# Tuning a nanobody against a DUF424 protein

The target is a DUF424 domain-containing protein from Candidatus Micrarchaeota, or possibly one domain of it. The site spans strands, loops and a helix, mixing aromatic and aliphatic side chains with charged ones.

Target sequence: MLLMKIFKKKNEKIVAVCDAELIGKVLREGELVLNLEKYADFYNGEQADEESVERELLTATSINLVGDKATGIAKRMKLVRDSDIKRIQKVPHVQVYRI

Starting nanobody: QVQLQESGGGLVQAGGSLRLSCAASAAIFFIPEMGWYRQAPGKERAAAAAALAFGPTDAADSVKGRFTISRDNAKNTVYLQMNSLKPEDTAVYYCAADTFYSDEPAYWGQGTQVTVSS

The two are predicted to dock like this:
């Protein structure tokens, strides 16, 4: 299950997507901390299927994706490369801002 | 890389007010949290207030009710309204910005002096 939140203004569209099971987790690896509890409101929008996520990503000016399902969609669409993905406790996170 | 520029500091009488602002420029990524820290002479820098881009704001207990932080996400700008200022609020005030990958701010402004006379 995916959660998707869209932030729009004038010339910007940010699409934030998170695998639903990751909301509320705090992931730590070395000095890196990905705090999905602190930042839950950034991702905690509406439940979305893969097709609706793909549709919204096509027009996004910025994307922020957490989890295998969320990042996998963007990778299959060739919007991001493996080198753009950071992993913390094997959880992938990718962010691309302003195009 | 993010460049933070503070403004609005100065000299004010006790009981007065100041409004600080901080604009983030050259940001190539979304800034999830911005805030204000202060450092009084001879003391360590401490958090004063913080604002999540999409979520709650918070302020240190010593300034709650007197300081209000707000954020304009469209401008990547954070504001600190400081009311009922006291001499102990005298400090250099620093704007700070986080990333998604740390418990501590990744970027800092140069600081702006606030002096509260009695």
């Amino acid at each position: 299950m995916l959660l998707m939140k869209i932030f729009k203004k004038k010339n910007e569209k940010i699409v934030a997507v998170c695998d639903a099971e990751l909301i509320g987790k705090v992931l730590r690896e070395g000095e890196l901390v990905l705090n999905l509890e602190k930042y839950a409101d950034f991702y905690n929008g509406e439940q979305a299927d893969e097709e609706s996520v793909e549709r919204e990503l096509l027009t996004a000016t910025s994307i922020n994706l957490v989890g295998d399902k969320a990042t996998g969609i963007a990778k299959r669409m060739k919007l991001v490369r493996d080198s753009d993905i950071k992993r913390i406790q094997k959880v992938p996170h990718v962010q691309v801002y302003r195009i | 890389q993010v460049q933070l520029q503070e403004s609005g500091g100065g000299l004010v009488q006790a009981g007065g007010s100041l409004r600080l602002s901080c604009a983030a420029s050259a940001a190539i990524f979304f800034i999830p949290e911005m805030g204000w820290y202060r450092q009084a002479p001879g003391k360590e820098r401490a958090a004063a207030a913080a604002a999540l881009a999409f979520g709650p704001t918070d302020a240190a207990d010593s300034v709650k009710g007197r300081f209000t932080i707000s954020r304009d996400n469209a401008k990547n700008t954070v504001y600190l309204q400081m009311n009922s200022l006291k001499p102990e609020d005298t400090a250099v005030y620093y704007c700070a910005a986080d990333t998604f990958y740390s418990d501590e701010p990744a970027y800092w402004g140069q600081g702006t002096q606030v002096t509260v006379s009695s």

All structures and binding outcomes here are computed, not measured. Each round mutates the baseline, the best nanobody so far. Numbering is sequential along each chain rather than by antibody convention, and residues are the nanobody's unless marked as the target's.

1. Problem: What do A27Y, F54V and Y101T do together? Ala27 grazes target Arg98, and Phe54 rests on target Phe7 and Phe42. Tyr101 lies against target Lys86, Ile88 and His93, hydrogen-bonding to that histidine and, backbone to backbone, to target Val33. Solution: Predicted affinity falls, and no reliable pose emerges. Shrinking two aromatic residues may cost packing, though no mutation is isolated.

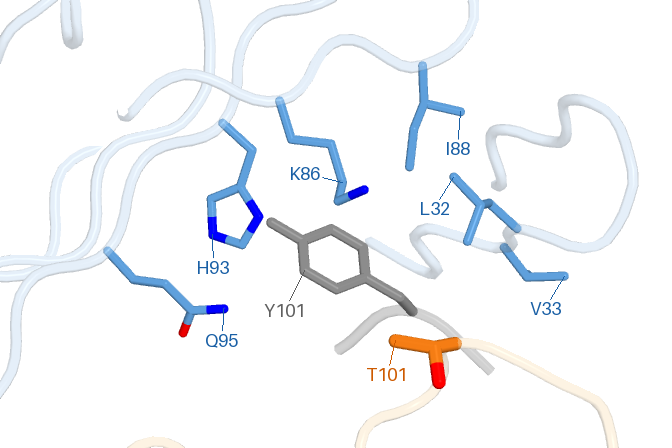
Y101T laid onto the baseline pose near target Val33, Lys86, Ile88 and His93, with the old side chain gray, the new one orange and target residues blue. Dashes in these pictures mark polar contacts in a single prediction; the text goes by what most predictions agree on, which may be fewer bonds.

2. Problem: Phe100 in CDR3 nestles among target Leu34, Tyr39, Phe42 and His93, and Tyr101 shares that histidine. How do F100A and Y101G fare? Solution: The pair underperforms in silico. The nanobody cannot be placed with confidence, plausibly because these rings help anchor it.

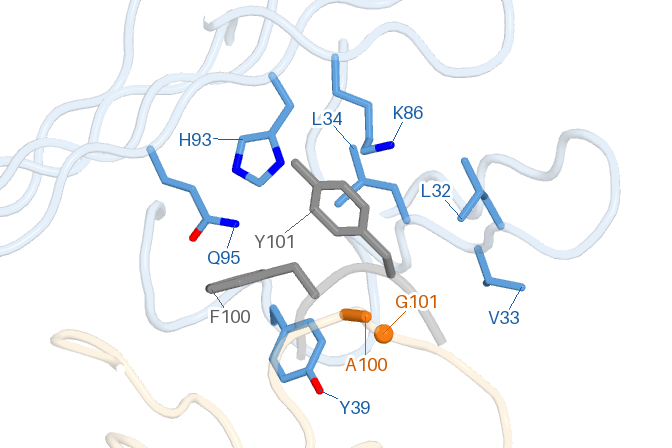
F100A and Y101G laid onto the baseline pose near target Leu34, Tyr39 and His93.

3. Problem: Asp103 forms a salt bridge with target Arg28 and touches target Val33. What follows from D103G? Solution: It is predicted to weaken binding, and the pose becomes uncertain. Losing the charge pair or loosening CDR3 could be responsible.

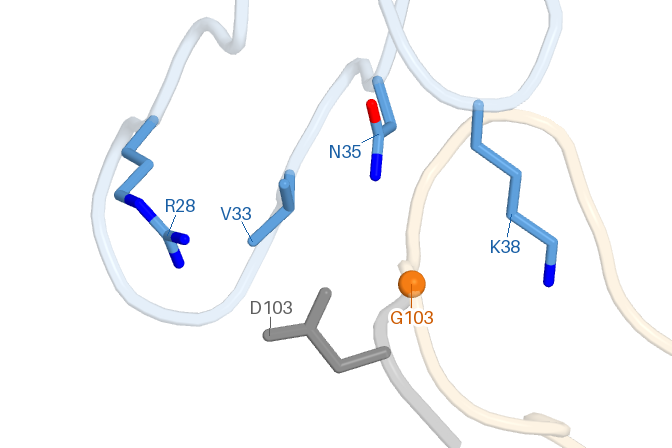
D103G beside target Arg28 and Val33.

4. Problem: What about P56M, at a CDR2 proline that only brushes target Asp41? Solution: A predicted loss follows, with no dependable pose. So faint a contact explains little.

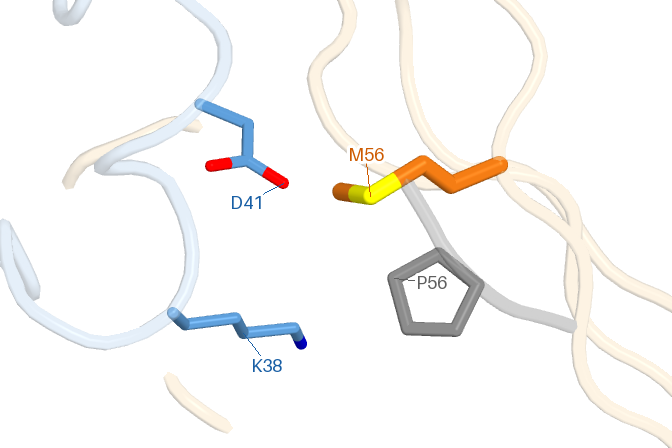
P56M near target Lys38 and Asp41.

5. Problem: Thr99 skims target Tyr39, while Phe100 and Tyr101 both meet target His93. How do T99L, F100W and Y101G perform? Solution: They are expected to reduce affinity. No convincing pose forms; tryptophan may fit poorly, or the missing tyrosine may matter. The starting nanobody remains the baseline.

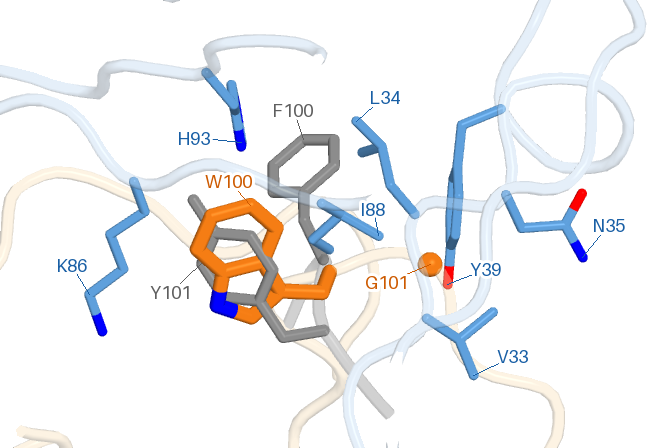
F100W and Y101G among target Leu34, Tyr39, Ile88 and His93.

6. Problem: Asp98 in CDR3 makes a salt bridge with target Lys38. What does D98F do? Solution: Predicted affinity rises sharply, and D98F joins the baseline. Phe98 only grazes target Tyr39, so direct packing hardly explains the gain. Perhaps stripping water from a charge here costs more than the salt bridge repays.

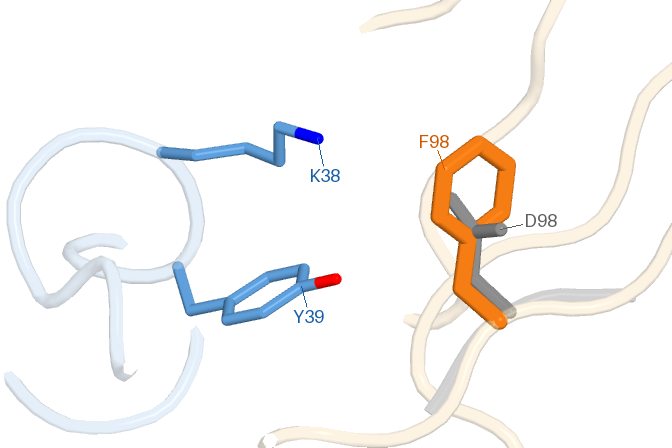
D98F beside target Lys38 and Tyr39.

7. Problem: Phe30 in CDR1 contacts target Ile14, Phe42 and Tyr97, Leu52 leans on target Lys38 and Tyr39, and Gly55 brushes target Asp41. What comes of F30Y, L52E and G55L? Solution: The result is a large predicted loss. Tyr30 lets go of target Phe42, Glu52 and Leu55 find no lasting partners, and Phe54 loses its packing. Added polarity may suit this greasy patch poorly.

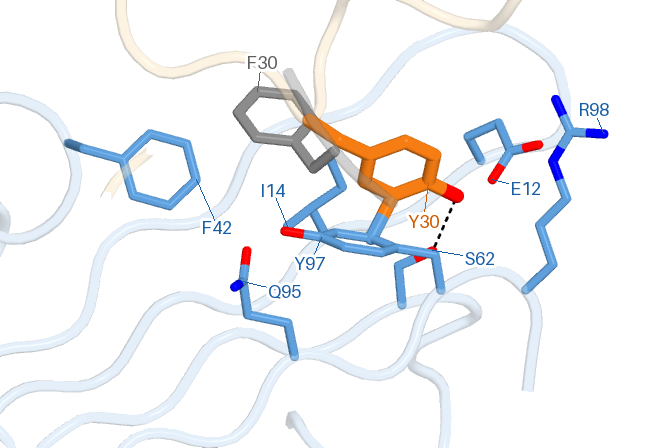
F30Y among target Ile14, Phe42 and Tyr97.

8. Problem: With Phe98 lightly touching target Tyr39, what is the effect of F98R? Solution: Arginine underperforms in silico. It sits near target Lys38, where like charges probably repel. Both charged residues tried here trail phenylalanine, suggesting a preference for a nonpolar side chain.

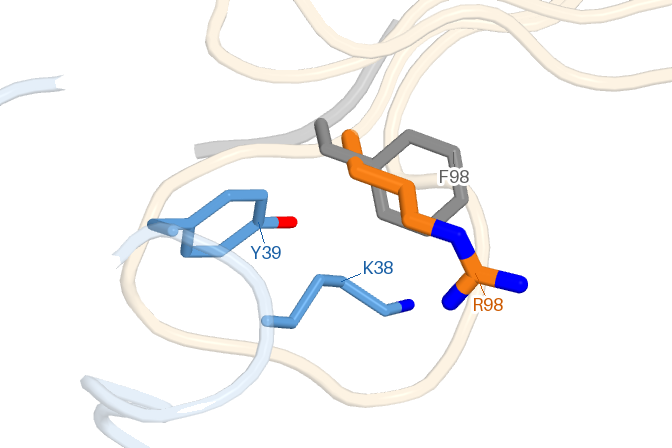
F98R beside target Lys38 and Tyr39.

9. Problem: How does F54R fare, replacing the CDR2 ring that lies against target Phe7 and Phe42? Solution: Predicted affinity falls steeply. Arg54 contacts target Asp41 instead, and Glu33 gains packing against target Tyr39. Neither seems to compensate for uncovering the aromatic patch.

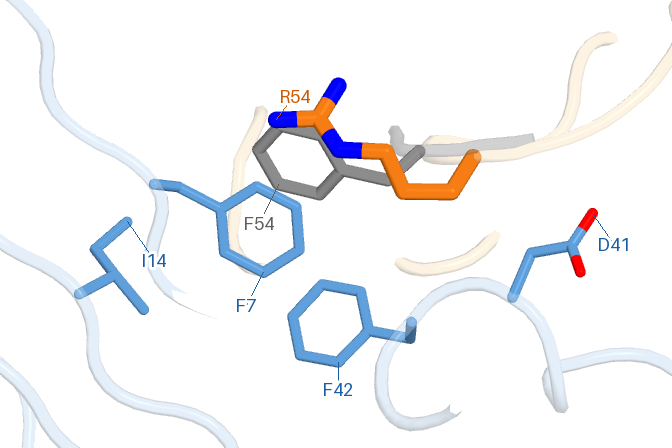
F54R near target Phe7, Asp41 and Phe42.

10. Problem: Ala53 and Asp58 have no steady partners, while Phe54 covers target Phe7 and Phe42. What happens with A53L, F54G and D58S? Solution: The trio is predicted to strengthen binding and is carried forward. Leu53 now meets target Phe42, Gly54 makes only glancing contacts, and Ser58 stays free. Phe30 gains target Ser62, Ile63 and Asn64, although Ser102 loses a backbone hydrogen bond to target Val33. Leucine may take over the lost ring's job, but the credit cannot be divided.

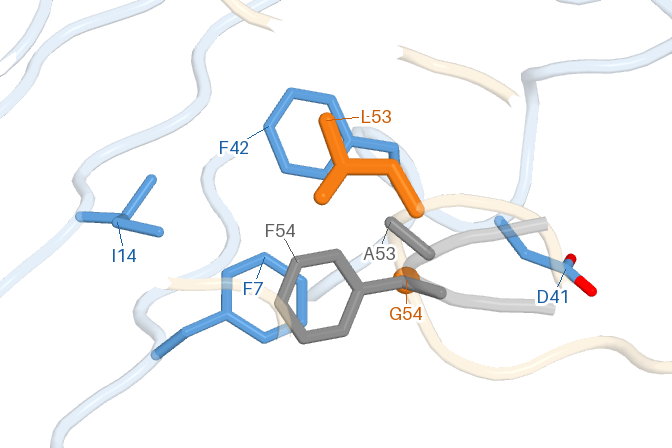
A53L and F54G near target Phe7, Ile14 and Phe42.

11. Problem: In CDR1, Ile28 skims target Tyr97 and Pro32 rests on target Tyr39. What do I28F and P32L bring? Solution: They are expected to reduce affinity greatly. Phe28 makes only light contacts. Leu32 adds target Phe42, but Phe30 loses target Phe42 and Asn64, and Ala74 loses target Glu12. The leucine may crowd Phe30 or reshape its loop.

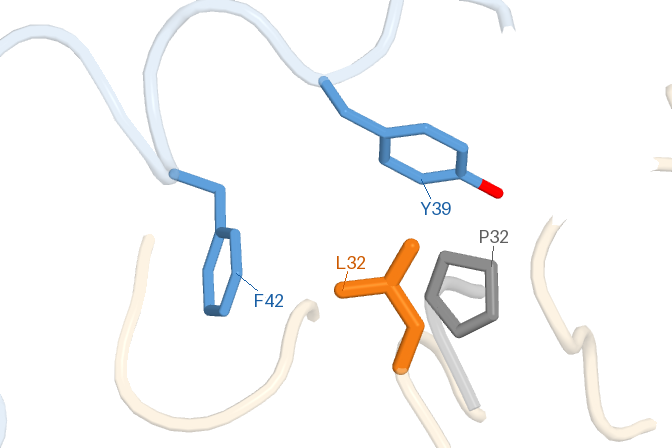
P32L beside target Tyr39 and Phe42.

12. Problem: Pro32 and Leu52 share target Tyr39, Leu52 also meets target Lys38, and Leu53 touches target Phe42. How about P32L, L52H and L53V? Solution: This combination underperforms badly in silico. Leu32 keeps target Tyr39, His52 and Val53 both contact target Phe42, and Asp103 hydrogen-bonds to target Asn35. However, Phe30 loses target Phe42, Pro56 loses target Asp41, and Glu33's salt bridge to target Lys38 breaks. The rearrangement apparently costs more than it returns.

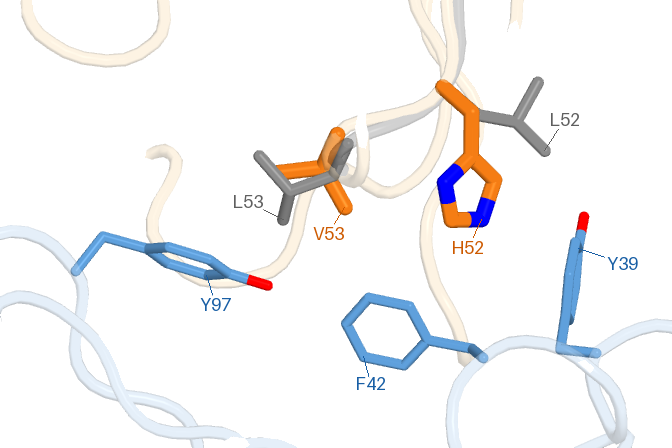
L52H and L53V near target Tyr39 and Phe42, with the baseline laid onto the variant's pose.

13. Problem: Phe30 sits among target Ile14, Phe42, Ser62, Ile63, Asn64, Gln95 and Tyr97, and Leu53 shares target Phe42. What do F30I and L53R change? Solution: Predicted affinity drops sharply. Ile30 retains only target Ile14 and Tyr97, Arg53 lies on target Phe7 and Phe42, and framework contacts from Ala74 and Asn76 disappear. Isoleucine probably underfills the pocket, though arginine's charge may also hurt.

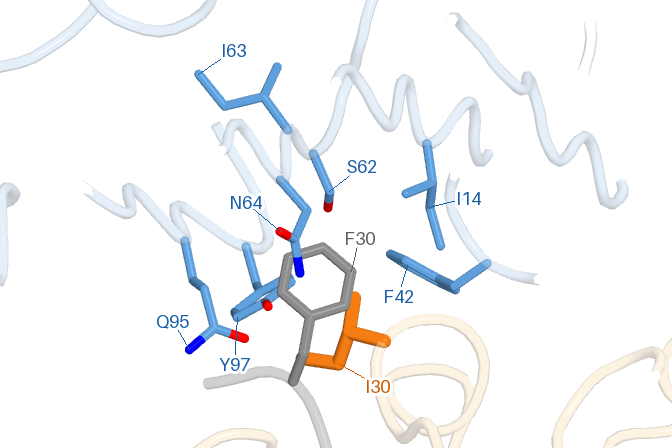
F30I among target Ile14, Phe42, Asn64 and Tyr97.

14. Problem: Ile28 just reaches target Tyr97. What does I28T do? Solution: Predicted affinity is essentially unchanged, and the baseline keeps isoleucine. Threonine makes the same faint contact, suggesting a peripheral position.

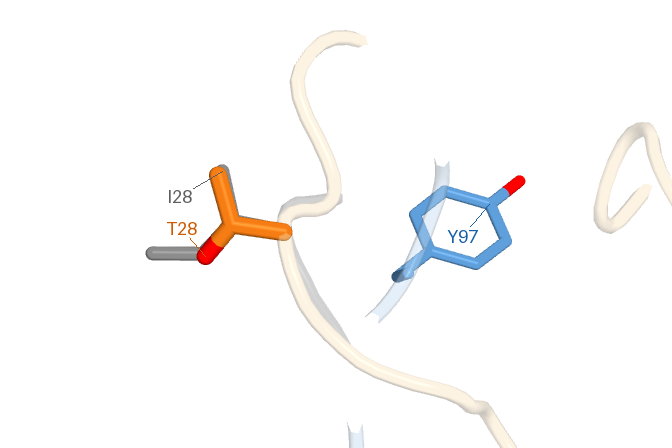
I28T beside target Tyr97.

15. Problem: Phe30 occupies its pocket by target Ile14, Pro56 rests on target Asp41, and Tyr101 contacts target Leu32, Val33, Lys86, Ile88 and His93. What follows from F30G, P56L and Y101W? Solution: They are predicted to weaken binding substantially. The pose changes: Gly30 scarcely reaches target Ile14, Leu56 takes over much of Tyr101's patch, and Trp101 moves to target Arg98. Altering two anchors at once probably undoes the original orientation.

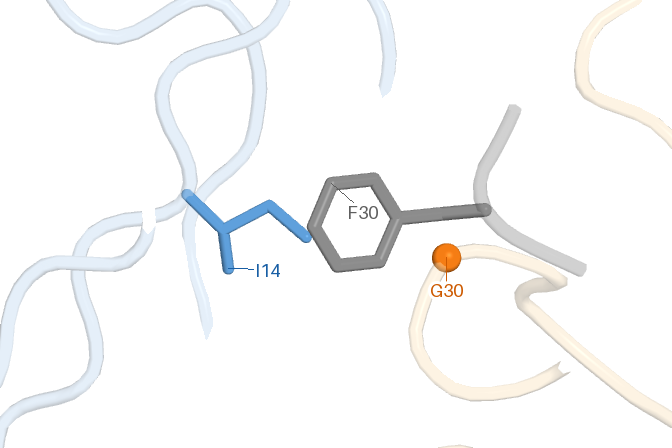
F30G near target Ile14, with the baseline laid onto the variant's pose.

16. Problem: Pro56 touches target Asp41, while Glu104 in CDR3 has no regular partner. How do P56G and E104R fare? Solution: The pair outperforms the baseline in silico and is kept. Neither new residue holds a target contact. Glu33 gains packing and a hydrogen bond with target Tyr39, Ser102 regains its backbone bond to target Val33, and Ala74 loses target Glu12. The benefit looks indirect and cannot be assigned to either mutation.

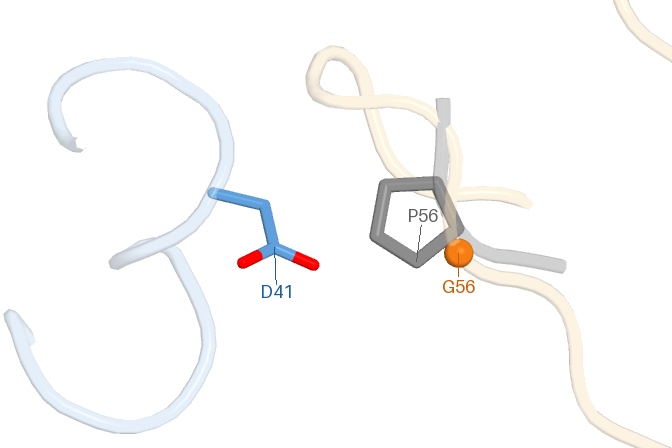
P56G near target Asp41.

The best design carries A53L, F54G, P56G, D58S, D98F and E104R. It far outperforms the start in silico, with a confidently modelled interface.

Final nanobody: QVQLQESGGGLVQAGGSLRLSCAASAAIFFIPEMGWYRQAPGKERAAAAAALLGGGTSAADSVKGRFTISRDNAKNTVYLQMNSLKPEDTAVYYCAAFTFYSDRPAYWGQGTQVTVSS

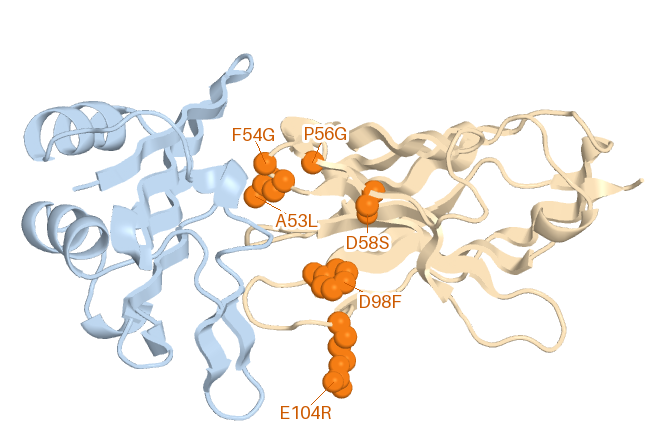
The whole final complex, with the target pale blue, the nanobody pale orange and side chains that differ from the start as orange spheres.

What does this target want? The predictions favor three aromatic anchors: Phe30 in the pocket lined by target Ile14, Phe42 and Tyr97, Phe100 against target Leu34, Tyr39 and Phe42, and Tyr101 against target Ile88 and His93. Nonpolar Pro32, Leu52 and Leu53 complete the cover over target Tyr39 and Phe42.

Around that core, they favor acidic Glu33 and Asp103 opposite target Lys38 and Arg28, respectively, and backbone hydrogen bonds from CDR3 to target Val33. Framework Asp72, Ala74 and Asn76 add polar contacts. Position 98 does better with phenylalanine than with either charge, and glycines at 54 and 56 work alongside their accompanying mutations.

The predictions disfavor shrinking the anchors, replacing Pro32 with leucine and making position 52 polar, although those changes appear only in combinations. Single mutations argue against arginine at 54 or 98, methionine at 56 and glycine at 103.